Substitutions in a minibinder against an OsmC family peroxiredoxin

A binder at this site must satisfy the backbone of an exposed strand, accommodate the acidic side chains along it and cover a partly hydrophobic helix beside it. The target is an OsmC family peroxiredoxin from Actinomycetes, and the binder has 94 residues. All structures and outcomes here express a prediction model's view of the interface, and none is a laboratory measurement.

Target sequence: MLHLSVALCVLNDTYREAERLGVEVEGVAVEADGNFDDEWRSTGIEYCVTLDSRAPVEALERLGAVIDEVAEIPRAVRAGAPVRKRI

Starting binder sequence: HHNHRGRVRIVLYPKGKGEMDLYVTIERDDDTRRIVIHLEIEDDDRVRASVYVRRSSDGDDREKEGDYVFNENPSDRTDIVRLLAEIIFKILDQ

The binder's first strand pairs with the target's backbone at Val28, Val30, Ala32, Gly34 and Phe36, while its helix lies against the target's helix. Each variant is compared with the parent, the best design up to that point. Substitutions always refer to the binder.

The first variant combines p.His4Leu, p.Arg5Tyr, p.Leu12Ile and p.Ala85Ile, and ranks far worse. In the parent, binder His4 and Leu12 pair with the target strand and touch target Trp40 and Tyr15, respectively, while Arg5 and Ala85 are marginal. The variant cannot be placed reliably on the target, so contacts cannot identify the cause.

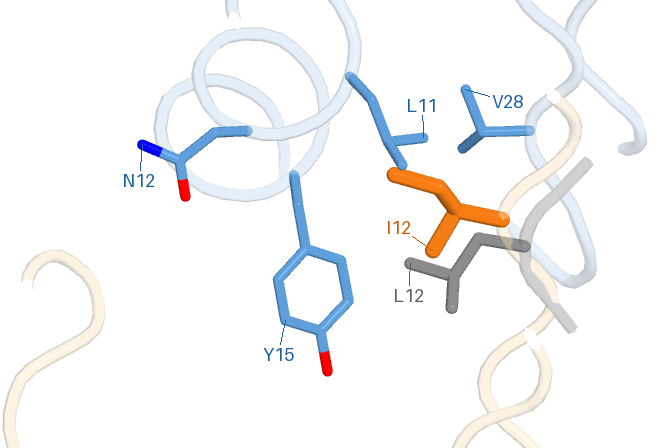
The p.Leu12Ile site near target Leu11, Tyr15 and Val28, with the variant overlaid on the parent's pose (old side chain gray, new orange, target residues blue). In every panel, a dashed line is a polar contact in that particular model; a bond that most other predictions lack is treated as absent in the text.

With p.Gly6Val and p.Arg9Val, the modelled interaction gets stronger. Binder Val6 keeps glycine's backbone hydrogen bonds and adds side-chain contact with target His3 and Phe36. Binder Val9 still touches target Glu31 but gives up the salt bridge. Added packing and valine's preference for strands may outweigh that loss. This variant becomes the parent.

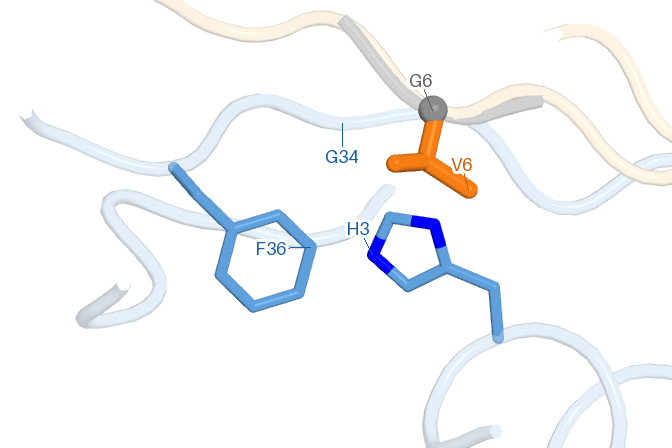
The p.Gly6Val substitution with target His3, Gly34 and Phe36.

Together, p.His4Leu, p.Val6Leu, p.Val11Leu and p.Phe89Trp are predicted to destabilize the complex greatly. Binder Leu4 and Leu11 keep their predecessors' contacts. Leu6 reaches target Met1 but loses the backbone hydrogen bond to target His3, and in the binder helix Trp89 loses phenylalanine's contact with target Met1. The larger side chains may fit this end of the site poorly.

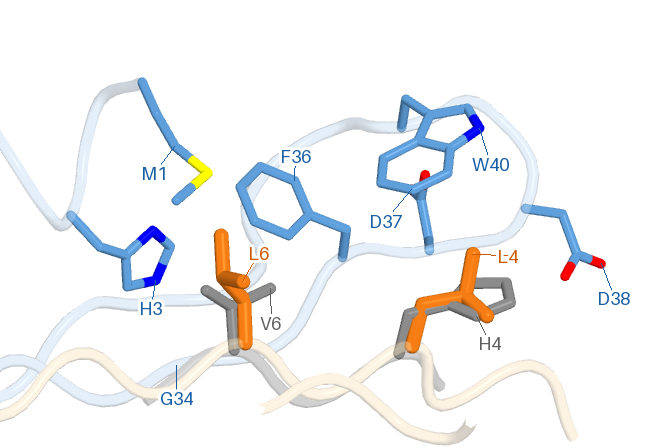
The p.Val6Leu and p.His4Leu substitutions with target Met1, His3, Phe36 and Trp40.

The variant carrying p.Asn3Leu, p.Tyr13Arg, p.Asp43Ser and p.Arg77Ile ranks far better. Binder Leu3 settles against target Asn35, which asparagine only grazed. At the other end of the strand, Arg13 replaces a loosely engaged tyrosine and forms a salt bridge with target Asp52. In the binder helix, Ile77 keeps contact with target Tyr15 and adds Asn12 and Arg16, plausibly helped by removing a positive charge near that arginine. Binder Ser43 makes no lasting contact. Credit cannot be divided, and all four are carried forward.

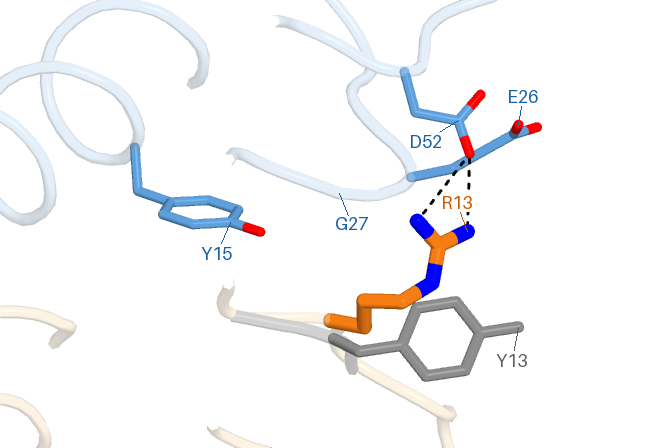
The p.Tyr13Arg substitution with target Tyr15, Glu26, Gly27 and Asp52.

Adding p.Asp21Phe, p.Asn71Pro and p.Thr78Gln gives a poorer predicted binder. Binder positions 21 and 71 stay off the interface. Gln78 trades threonine's hydrogen bond to target Asn12 for packing against target Asn12 and Arg16, and binder Ile77 loses that arginine. Either this rearrangement or an effect on the binder's fold could be responsible.

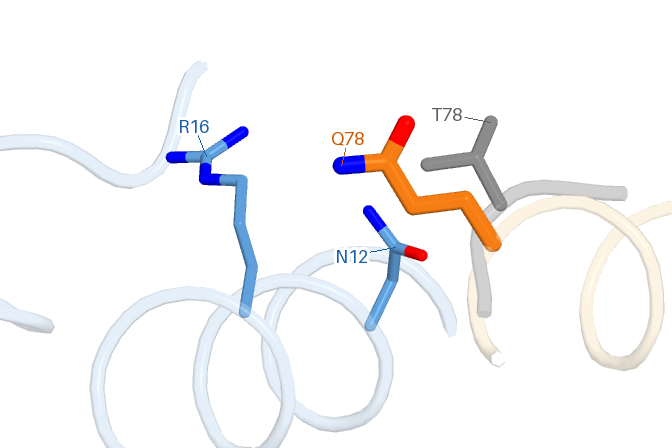
The p.Thr78Gln substitution with target Asn12 and Arg16.

The pair p.Val11Ile and p.Asp31Arg leaves the ranking essentially unchanged. Binder Ile11 rests on target Ala29 as valine did, and the charge reversal lies away from the target. The parent is retained.

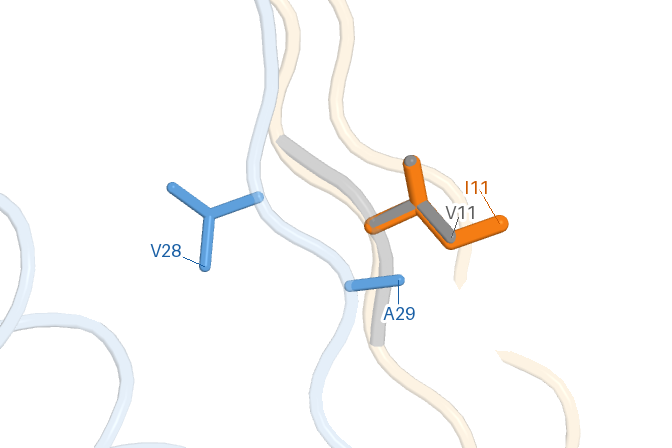
The p.Val11Ile substitution with target Val28 and Ala29.

The calculation disfavors p.His2Tyr with p.Arg5Gln. The binder's backbone hydrogen bond from position 2 to target Asp38 disappears, and neutral Gln5 cannot reproduce the parent's salt bridge with target Asp33. Both losses probably loosen the hold on this acidic stretch.

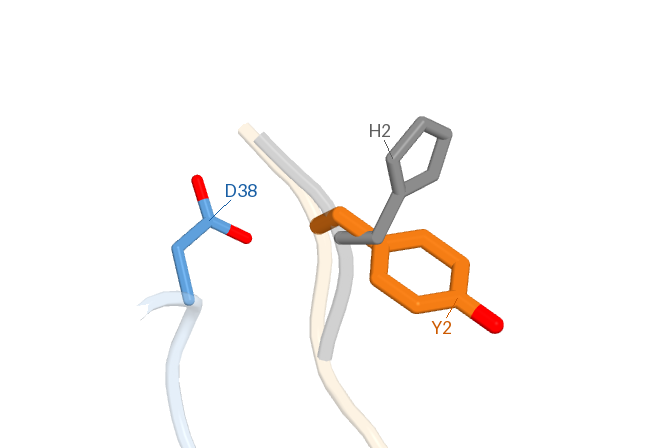
The p.His2Tyr substitution with target Asp38.

With p.Leu3Glu, p.Arg5Glu and p.Arg7Glu, the modelled interaction gets much weaker. Binder Glu3 gains a hydrogen bond to target Asn35, but the salt bridges from binder Arg5 to target Asp33 and from binder Arg7 to target Glu31 are gone. Glu7 now sits close to both target carboxylates, making repulsion a likely contributor.

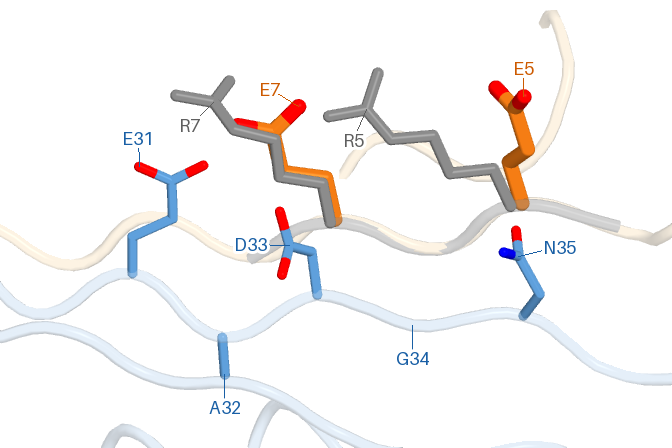
The p.Arg7Glu and p.Arg5Glu substitutions with target Glu31, Asp33 and Asn35.

A variant with p.His2Lys, p.Leu3Tyr and p.Val81His ranks far worse. Binder Lys2 still hydrogen-bonds to target Asp38 through the backbone, and Tyr3 still meets target Asn35. In the binder helix, His81 keeps target Asn12 but loses valine's contact with target Leu8, suggesting that a polar ring suits this position poorly.

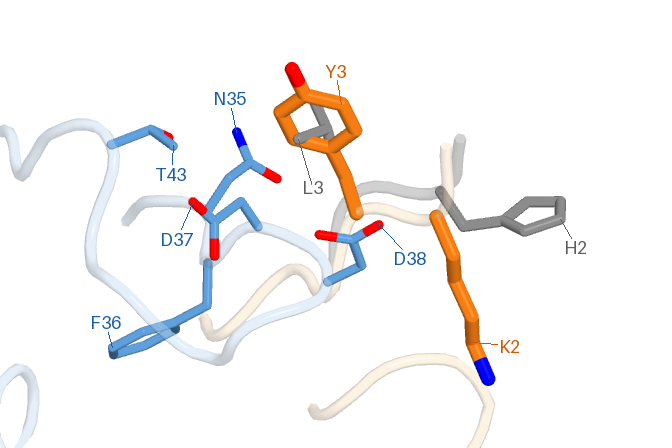
The p.Leu3Tyr and p.His2Lys substitutions with target Asn35, Phe36 and Asp38.

The combination of p.Leu22Met and p.Thr78Gln is a much poorer predicted binder. Position 22, in the binder's second strand, only skims the target before and after. Gln78 loses the hydrogen bond to target Asn12 and finds no replacement, while binder Pro14 and Ile77 part from target Tyr15. The helices may have shifted against each other.

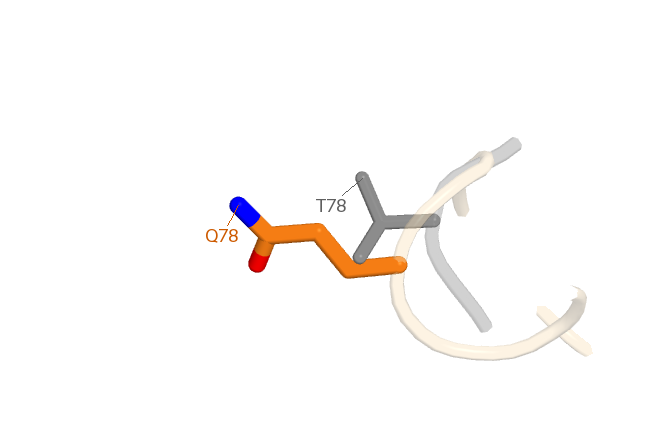
The p.Thr78Gln site, with the parent overlaid on the new pose and no target residue near enough to draw.

Introducing p.Leu3Asp, p.Leu12Glu and p.Ala85Trp is predicted to destabilize the complex severely. Binder Asp3 stays against target Asn35, and Trp85 reaches target Met1, Leu4, Ser5 and Leu8, well beyond alanine's range. However, binder Glu12 loses target Leu11, despite hydrogen-bonding to target Tyr15, and the salt bridge to target Asp52 breaks. A carboxylate is probably costly in this hydrophobic spot.

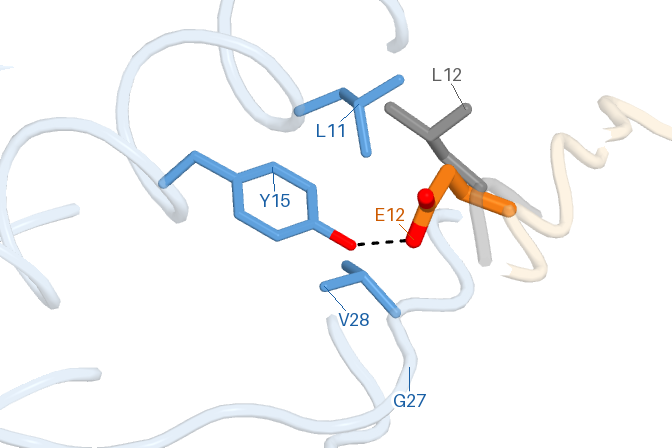
The p.Leu12Glu substitution with target Leu11, Tyr15 and Val28.

The conservative pair p.Val8Ile and p.Leu12Val ranks worse. Binder Ile8 adds target Ala7 to its contacts with target His3 and Leu4. The shorter Val12 still touches target Leu11 and Tyr15 but loses a backbone hydrogen bond to the tyrosine, and may fill the space less well.

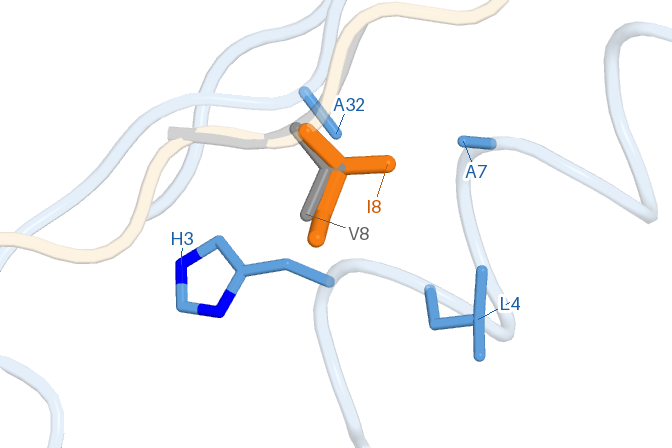
The p.Val8Ile substitution with target His3, Leu4, Ala7 and Ala32.

The calculation strongly disfavors p.Leu3Tyr with p.Leu12Arg. Binder Tyr3 keeps target Asn35, although the neighboring hydrogen bond to target Asp38 is lost. Like glutamate before it, binder Arg12 retains target Tyr15 but not Leu11, which suggests that neither charge suits this position.

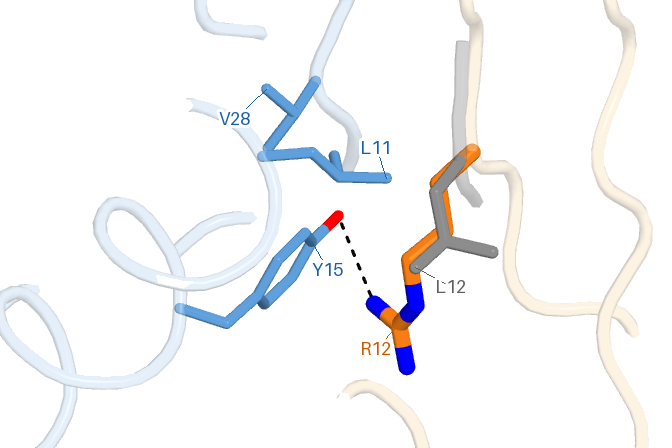
The p.Leu12Arg substitution with target Leu11, Tyr15 and Val28.

The set p.Leu12Phe, p.Met20Tyr and p.Val81Ile is predicted to stabilize the complex. Binder Phe12 keeps the strand pairing and sets a nonpolar ring against target Leu11 and Tyr15. Ile81 exchanges target Leu8 for those same residues, and binder Ile10 gains target Leu11 and Val30. Binder Tyr20 is off the interface. A better-filled hydrophobic cluster may explain the gain, even though binder Asp76 now approaches the like-charged target Glu19. This variant becomes the parent.

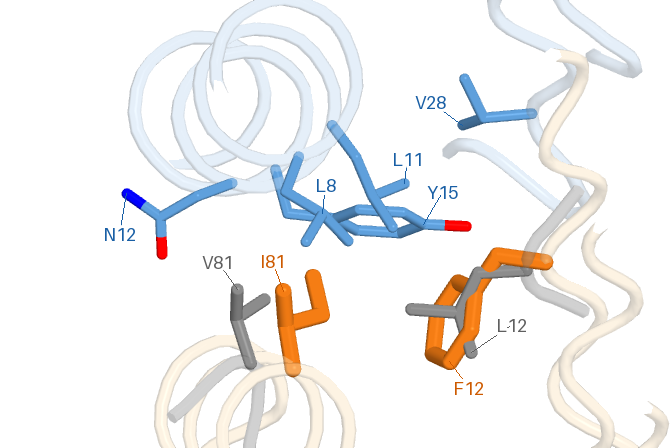
The p.Leu12Phe and p.Val81Ile substitutions with target Leu8, Leu11, Asn12 and Tyr15.

With p.Val8Leu, p.Phe12Tyr, p.Val24Leu and p.Ile77Phe, the design ranks far worse. Binder Leu8 and Tyr12 keep the old contacts, Leu24 loses a faint one with target Leu4, and Phe77 extends to target Leu11 and Asn12. Binder Ile10 loses target Leu11 and Val30. Crowding is possible, but the contacts do not explain so large a drop.

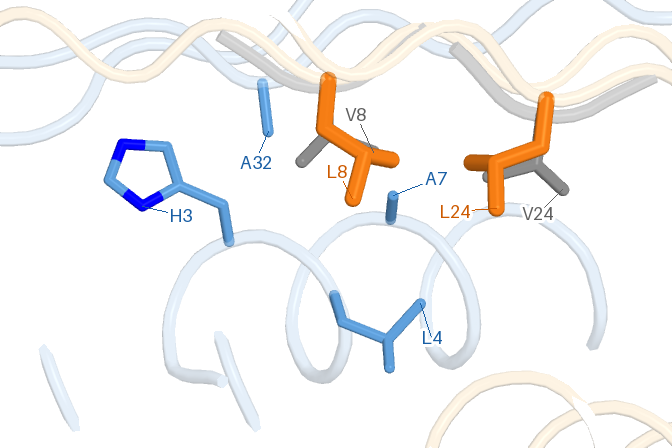
The p.Val8Leu and p.Val24Leu substitutions with target His3, Leu4, Ala7 and Ala32.

The modelled interaction gets weaker with p.Arg7Gln, p.Phe12Met, p.Leu22Phe and p.Ala85Gly. Binder Gln7 reduces the salt bridge with target Glu31 to a hydrogen bond, and Met12 keeps phenylalanine's partners. Binder Phe22 no longer brushes target Leu11, and Gly85 largely releases target Leu8. These small losses may add up, and glycine also tends to weaken helices.

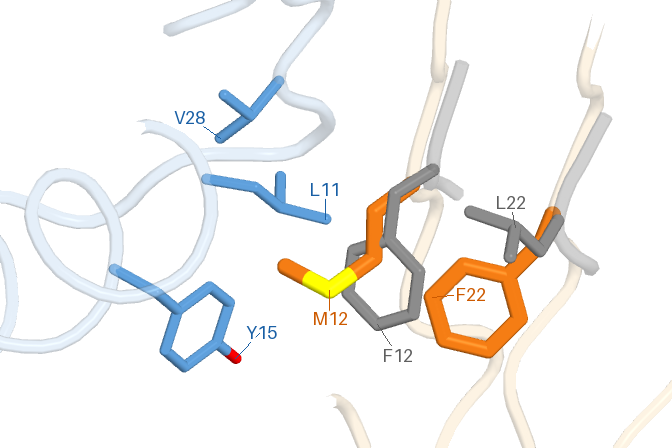
The p.Phe12Met and p.Leu22Phe substitutions with target Leu11, Tyr15 and Val28.

Combining p.Val11Ile with p.Thr78Gln makes no clear difference to the ranking. Binder Ile11 again rests on target Ala29, and Gln78 touches target Asn12. Threonine has no hydrogen bond to lose in this parent, which may explain why glutamine is tolerated here.

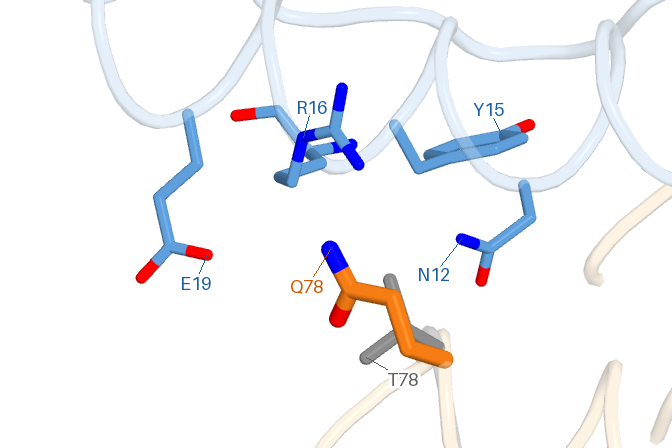
The p.Thr78Gln substitution with target Asn12, Tyr15, Arg16 and Glu19.

The best design is therefore the parent last used. It carries p.Asn3Leu, p.Gly6Val, p.Arg9Val, p.Leu12Phe, p.Tyr13Arg, p.Met20Tyr, p.Asp43Ser, p.Arg77Ile and p.Val81Ile, ranks far better than the start and has a confidently predicted interface.

Final binder sequence: HHLHRVRVVIVFRPKGKGEYDLYVTIERDDDTRRIVIHLEIESDDRVRASVYVRRSSDGDDREKEGDYVFNENPSDITDIIRLLAEIIFKILDQ

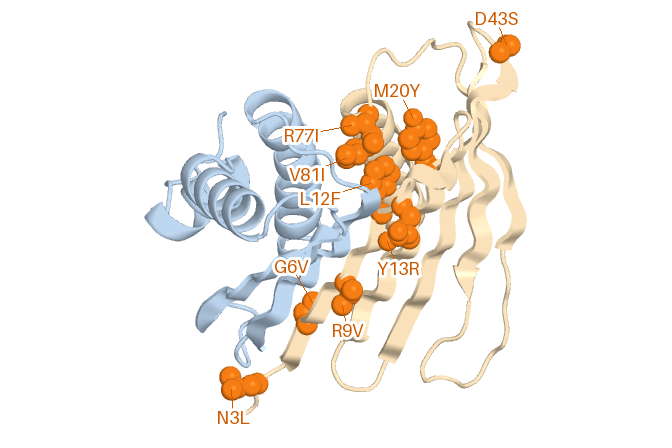
The final complex, with the target pale blue, the binder pale orange and side chains that differ from the start as orange spheres.

The predictions favor a binder strand that pairs with the target from Val28 to Phe36 and turns nonpolar side chains toward the target helix: valine at binder positions 6 and 8, isoleucine at 10 and phenylalanine at 12. They favor arginines at binder positions 5, 7 and 13, opposite target Asp33, Glu31 and Asp52, while position 9 can do without a charge and position 11 accepts valine or isoleucine. In the binder helix, the favored arrangement has isoleucines at 77 and 81 against target Tyr15, with Ala85, Ile88, Phe89 and Leu92 covering target Leu8, Leu4 and Met1.

Because substitutions were made in groups, each preference is an inference. On that basis, the calculations argue against acids opposite the target's acidic strand, charge at binder position 12, a polar ring at 81 and extra bulk at 6, 8, 85 or 89.